# An antibody Fv against a Mammaliicoccus pathogenicity island protein

A histidine on a loop, just beyond a stretch of nonpolar strand residues, was the landmark of this site on a pathogenicity island protein from Mammaliicoccus. All structures and binding effects described here were predicted by computation, and none was measured.

Target sequence: MECTKVHKQLRQIGMLTGIEDEMYMFAISHVSTIYLELKDGKWHCWRERYQVDKPTDIKLISSDSDFNTVKREMKKYIDYCNKYWNTK

Starting Fv: VH: EVQLVESGGGLVQPGGSLRLSCAASGFTFSSYNMTWVRQAPGKGLEWIGYINSDGSRIYYASWAKSRSTISRDTSKNTVYLQMGSLRAEDMAVYYCARGNIDGWGALDAWGQGTTVTVSS VL: AIRMTQSPSSFSASTGDRVTITCQASESIQQFLSWYQQKPGKAPKLLIYYASKLQSGVPSRFSGSGSGTDFTLTISSLQPEDFATYYCAQSLGPSALPVVFGGGTKVEIK

Computed backbone of the complex, before any changes:
Amino acid sequence: MECTKVHKQLRQIGMLTGIEDEMYMFAISHVSTIYLELKDGKWHCWRERYQVDKPTDIKLISSDSDFNTVKREMKKYIDYCNKYWNTK
Amino acid sequence: EVQLVESGGGLVQPGGSLRLSCAASGFTFSSYNMTWVRQAPGKGLEWIGYINSDGSRIYYASWAKSRSTISRDTSKNTVYLQMGSLRAEDMAVYYCARGNIDGWGALDAWGQGTTVTVSS
Amino acid sequence: AIRMTQSPSSFSASTGDRVTITCQASESIQQFLSWYQQKPGKAPKLLIYYASKLQSGVPSRFSGSGSGTDFTLTISSLQPEDFATYYCAQSLGPSALPVVFGGGTKVEIK
């Protein structure tokens, strides 16, 4: 997938740009952020949740060389989080 | 009381290196992301780099990447900045700062800074 | 990388004036913008986070607004202790990557 095409797709779903075509972020809440990073030919998606007196809670969401696979799994997780917020 | 204390500044020669420390107290150091920021005389704030809470992710400003190393030591509640190949433009006050967990990562605590002077 | 443009670079104002400082990001950063105050010889101090939220201990005369690319810091009635330089910065959650500062706005009191 072309770098410019990746950037546009990620911006369209609301990701913030850290490093264009390499690192993107989506804030779930004031303490939780989803990261998407391209490293060594693979896309890695994980969530970090920060807690004042506890270690950072890291959840792996997806890791694959295929961008569309990782994007799909990331989108599913974002949609789940949005539903959780709306039912509370 | 949250405190951050930078040390290790002083006079260095061009081409030399610096090693700065930032000692943290008054909070659970291992839960917080830490940042280095510098300010040249009469100039604005310039981000250098960032290290996350467990040290697994370290990011640098593009100008700093090739000659800087940020690390942290949880047993000493300390974050470090090592920078080589120093030039006149590296003369600055160097601050460490803490990313606020409840404030969307804003830098809610700053040290008083340590001054690095680069001789001619 | 994202650029943050602050204006004006400096200005003079009187005690009691309403002061407005602006900050513009080169692409949308949503509400992930903070404001800092720095007095001569001192470290910066956080005033506003998440574009509009007041940091604990900061006087209510300070307020922030905006989202996307355009942000404003307002001081409703300038006090003598508000003489300082003000910086905006992008930040994002507990892991603000990258942190990019605006060029600063110096507020001088007549």

Binder residues carry H: or L: for the heavy or light chain, and target residues have no prefix. Numbering is sequential along each chain.

In the starting model, H:W104 lay against that histidine, H30. The light chain covered L16, G18, M25 and A27 and reached R11 on a helix, while the heavy chain met the loop from Y50 to T56.

## The nonpolar strands and neighboring loops

Relative to the starting Fv, L:L92I seemed in the prediction to favor complex formation, and this variant became the working design. In CDR-L3, isoleucine rested on L16 and M25 just as leucine had, while nearby L:P94 gained contact with H30. Branching closer to the backbone may have fitted this greasy patch better.

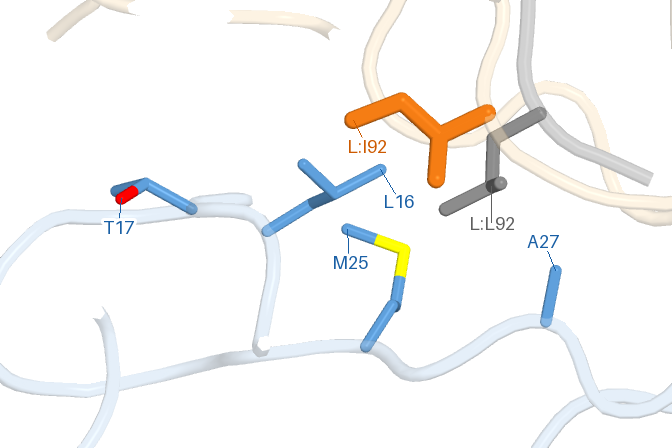
L:L92I beside L16, T17, M25 and A27, with the old side chain gray, the new one orange and target residues blue. The close-ups each come from a single predicted structure, whose polar contacts are dashed; a bond that most other predictions lack is treated as absent in the text.

With H:Y50L and H:I101V, the binder was predicted to bind less avidly. The CDR-H2 tyrosine had brushed Y35, E48 and the target's own Y50, whereas leucine found no lasting partner. In CDR-H3, valine kept Y50 but lost V52. Both side chains shrank, so either could have loosened the packing.

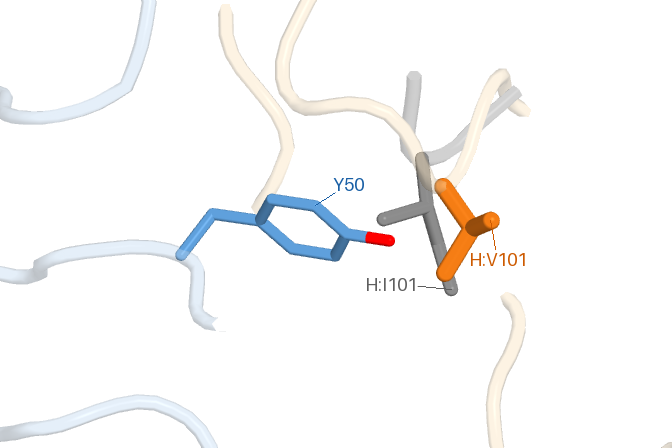
H:I101V near target Y50, with the old binder superimposed on the new pose.

The H:N52D, H:W104P form gripped the target far less tightly in the model. Aspartate lost the asparagine's hydrogen bond to E48, whose negative charge probably repelled it. Proline retained H30 but not the tryptophan's contacts with A27 and S29. The pose shifted and hydrogen bonds to D53, T56 and R11 disappeared, though neither mutation could be blamed alone.

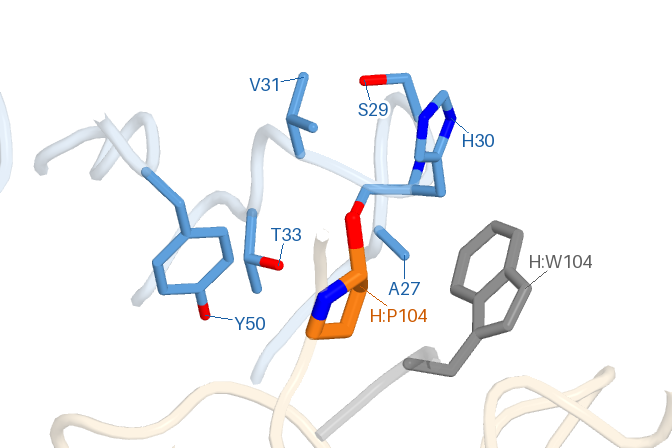
H:W104P with A27, S29, H30, V31, T33 and Y50.

## The helix and adjoining strand

Once the binder carried L:E27H, its complex was expected to form less readily. The CDR-L1 glutamate had made a salt bridge with R11 and hydrogen bonds to H7 and T17. Histidine kept none of these, and the L:S28 backbone also let go of R11. A largely neutral ring was apparently a poor substitute for a carboxylate facing arginine.

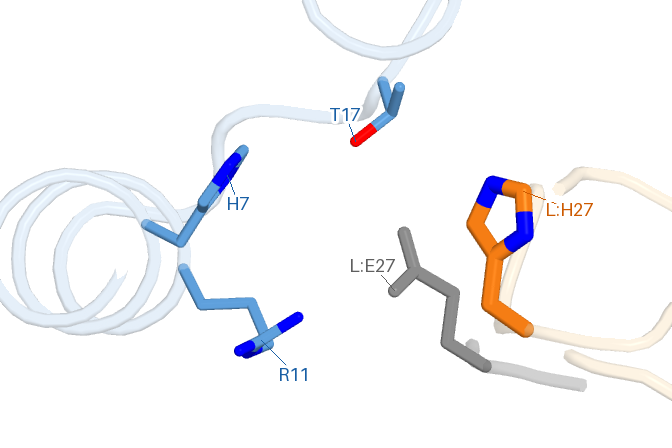
L:E27H with H7, R11 and T17.

Relative to the working design, L:Q90R seemed to leave predicted complex formation about the same, and it was not kept. Glutamine had only grazed T17, while arginine hydrogen-bonded to its backbone. Elsewhere, H:R57 switched its salt bridge from E37 to E48. The new bond may merely have repaid the cost of drawing a charge out of water.

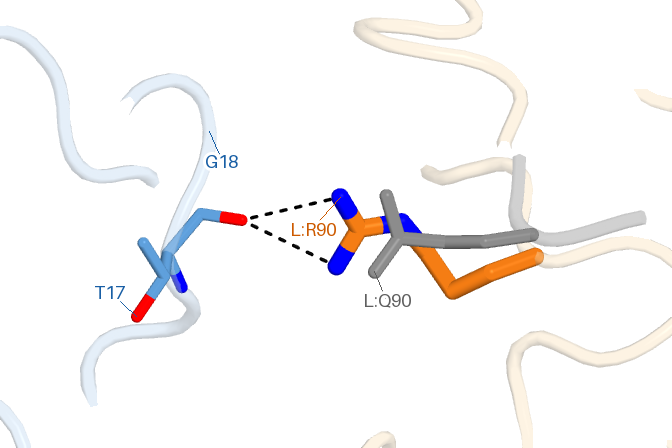
L:Q90R beside T17 and G18.

## Around L16 and I58

With H:Y50H and L:F32A, the computed binding was less avid. Histidine lost the tyrosine's faint contacts, as leucine had earlier. In CDR-L1, phenylalanine had covered L16 and A27, but alanine scarcely reached L16. Uncovering that nonpolar surface was a plausible cost, although the heavy-chain mutation may have contributed.

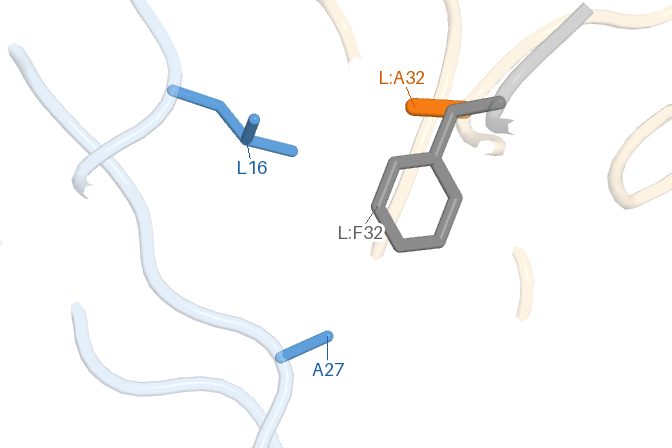
L:F32A with L16 and A27.

The H:D54S, L:I92E variant was predicted to hold the target less tightly. In CDR-H2, serine gave up only a glancing contact with I58. Glutamate stayed on L16 but lost M25, and placing a charge on this hydrophobic patch seemed the likelier penalty.

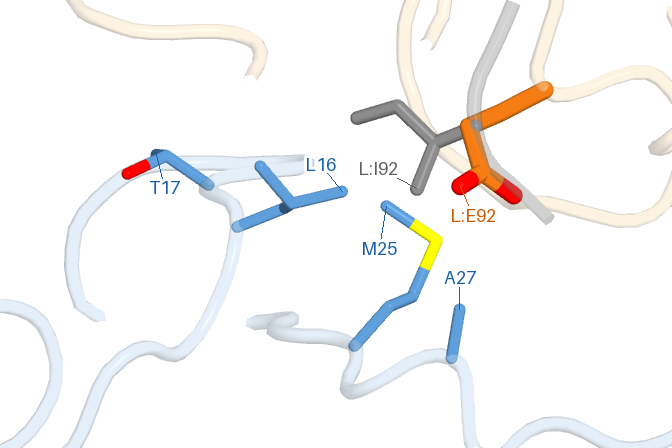
L:I92E among L16, T17, M25 and A27.

When the binder took on H:D54R and L:F32W, its modelled complex formed more readily, and both mutations joined L:L92I in the working design. Where aspartate had hardly reached I58, the longer arginine lay along P55 and I58 and hydrogen-bonded to the T56 backbone. Tryptophan contacted A27 and H30 in place of L16 and A27. H:S31 also settled against D53 and K54, and H:S53 bonded to the T56 backbone, although H:I101 left Y50 and H:W104 left S29. Either larger side chain, or both, could have supplied the gain.

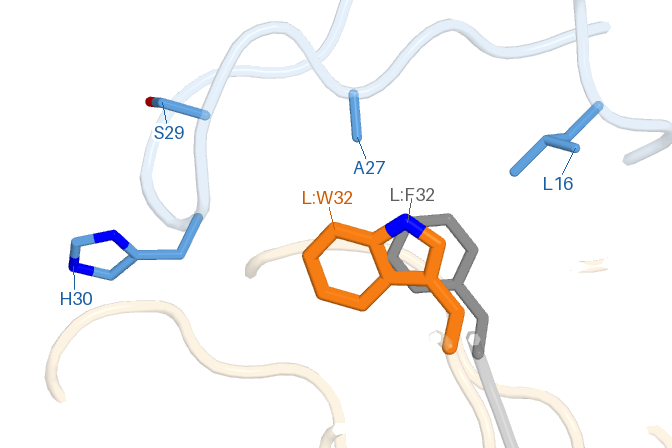
L:F32W with L16, A27, S29 and H30.

## CDR-H3 between H30 and Y50

Against this new working design, H:N33L with H:I101L appeared in the prediction to disfavor complex formation. H:L33 lost the asparagine's marginal contact with T56, while H:L101 regained Y50. However, the recently acquired contacts of H:S31 and H:S53 vanished, which may have outweighed the recovered packing.

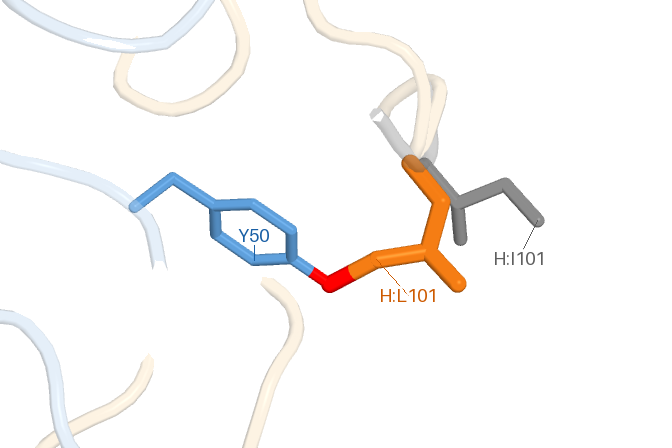
H:I101L beside target Y50.

With H:D102F and H:W104H, the binder was expected to bind less avidly. Phenylalanine reached V52, but the backbone hydrogen bond from H:D102 to H30 was gone. Histidine only skimmed H30, where the broader tryptophan had packed. A weaker hold on H30 offered one explanation, and the same H:S31 and H:S53 contacts were again missing.

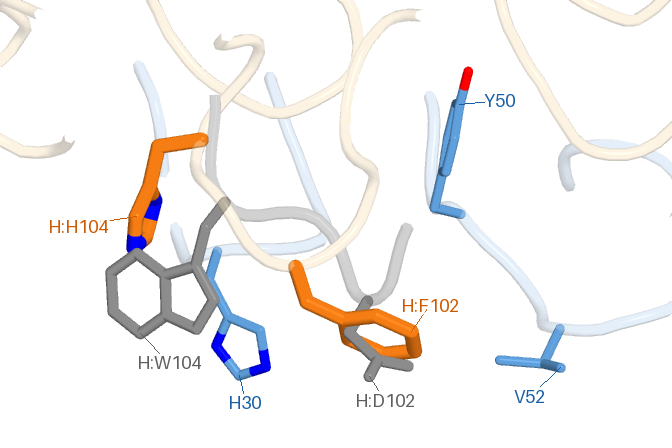
H:D102F and H:W104H with H30, Y50 and V52.

The H:G103I, L:P94V form had a looser predicted grip. Valine preserved proline's packing against V31 and Y50. Glycine had sat just within reach of H30, V31 and Y50, yet the bulkier isoleucine made no stable contact. H:S31 and H:S53 slipped here too, hinting at a disturbance beyond the mutated loops.

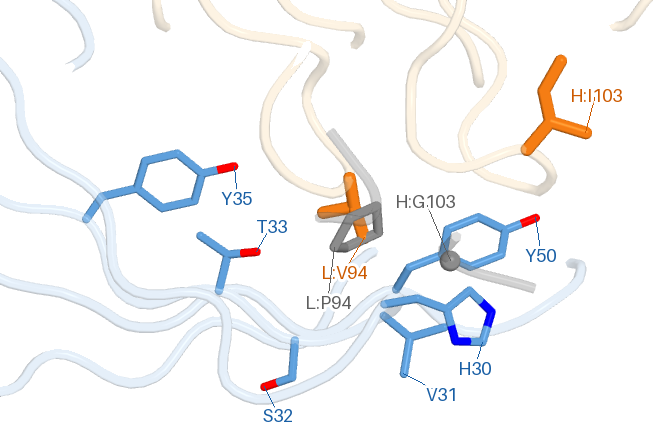
L:P94V and H:G103I with H30, V31, S32, T33, Y35 and Y50.

When the binder underwent H:G103R alone, its complex was computed to form less readily. Arginine lost glycine's light contacts and found no partner, and contacts with K54, the T56 backbone and E37 were lost elsewhere. Together with the isoleucine variant, this suggested that the loop needed glycine's small size or backbone freedom.

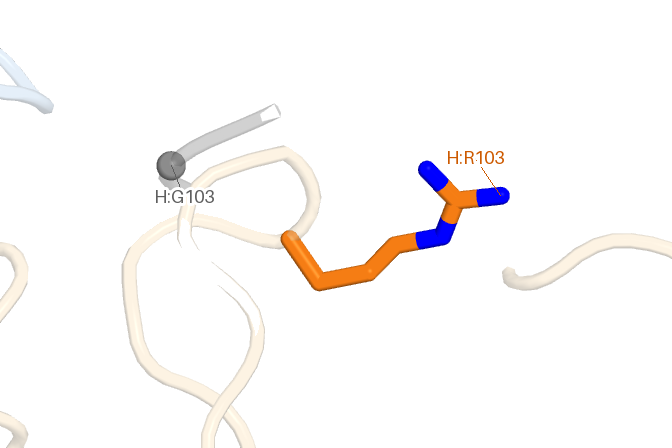
H:G103R, with the old binder superimposed on the new pose and no target residue near enough to draw.

## The flanks and the strand face

Relative to the working design, L:E27D with L:I92N seemed to disfavor the modelled complex. The shorter aspartate kept the R11 salt bridge but lost the packing against R11 and the hydrogen bond to T17. Polar asparagine held M25 but not L16. Reduced reach and reduced hydrophobicity were both credible causes.

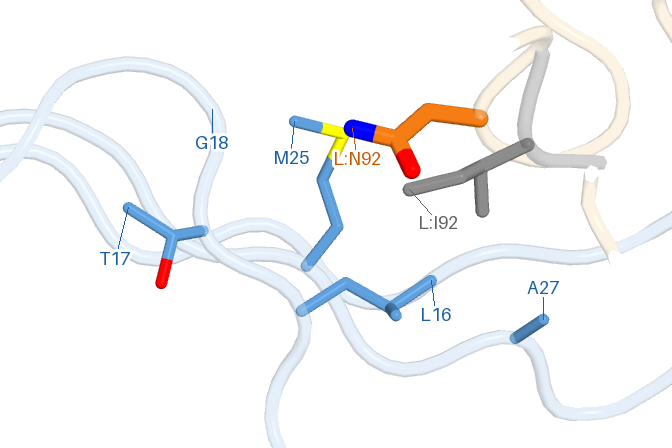
L:I92N with L16, T17, G18, M25 and A27.

With H:R54H, the binder was predicted to bind much as before, and arginine stayed. Histidine lost P55 but maintained the I58 packing and the hydrogen bond to the T56 backbone. Those shared interactions perhaps mattered more than a full positive charge.

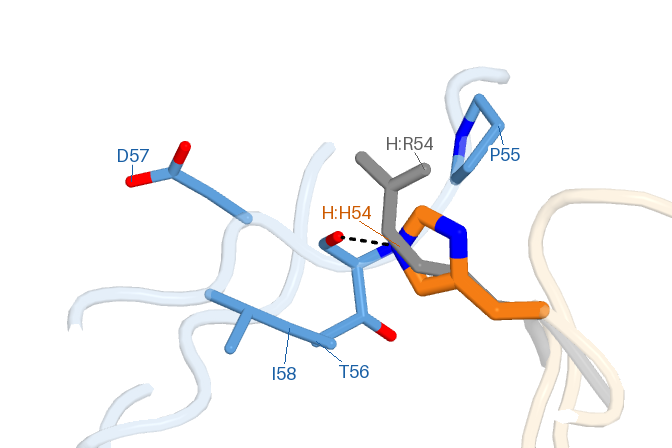
H:R54H beside P55, T56, D57 and I58.

The H:I101P, L:P98F form gripped the target more tightly in the prediction, and both mutations were kept. H:P101 rested on Y50, where isoleucine had no longer held a steady contact. In CDR-L3, proline had met only G18, whereas phenylalanine spread across G18, I19, M23 and M25, and neighboring L:L97 gained Y35. Polar links to E20, E22 and H30 were lost elsewhere. Wider nonpolar burial plausibly outweighed them, though neither mutation was tried alone.

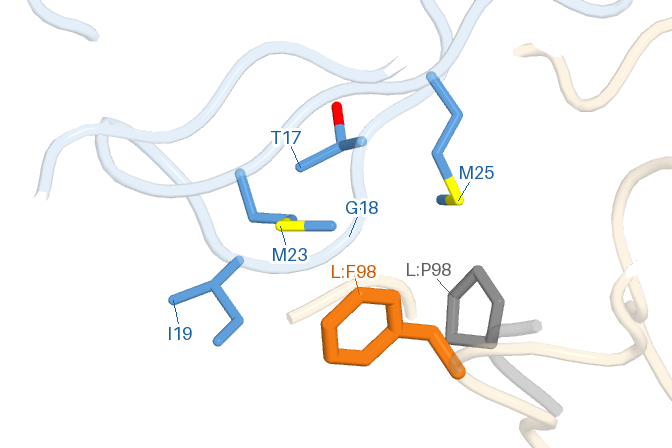
L:P98F with T17, G18, I19, M23 and M25.

## The whole interface

The best design combined L:L92I, H:D54R, L:F32W, H:I101P and L:P98F. Its predicted binding was far better than that of the starting Fv, with moderate confidence in the modelled interface.

Final Fv: VH: EVQLVESGGGLVQPGGSLRLSCAASGFTFSSYNMTWVRQAPGKGLEWIGYINSRGSRIYYASWAKSRSTISRDTSKNTVYLQMGSLRAEDMAVYYCARGNPDGWGALDAWGQGTTVTVSS VL: AIRMTQSPSSFSASTGDRVTITCQASESIQQWLSWYQQKPGKAPKLLIYYASKLQSGVPSRFSGSGSGTDFTLTISSLQPEDFATYYCAQSIGPSALFVVFGGGTKVEIK

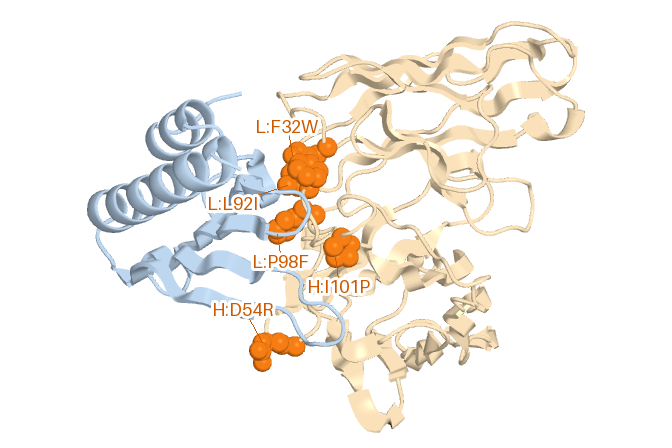
The final complex, with the target pale blue, the binder pale orange and side chains that differ from the start as orange spheres.

The predictions favored nonpolar cover for the target's strands: isoleucine at L:92 on L16 and M25, and large aromatics at L:32 by L16 and A27 and at L:98 across G18, I19, M23 and M25. On the flanks, they favored glutamate at L:27 facing R11 and T17, and arginine or histidine at H:54 to reach I58 and the T56 backbone. In CDR-H3, the preferred combination was proline at H:101 on Y50, glycine at H:103 and tryptophan at H:104 against H30.

Predicted binding suffered with histidine at L:27 or bulk at H:103. It also fell in variants with polar residues at L:92, an acid at H:52 near E48, or smaller side chains at L:32, H:50 or H:104. Those latter cautions, like the gains at L:32, H:54, L:98 and H:101, came from paired mutations and were less certain for any single position.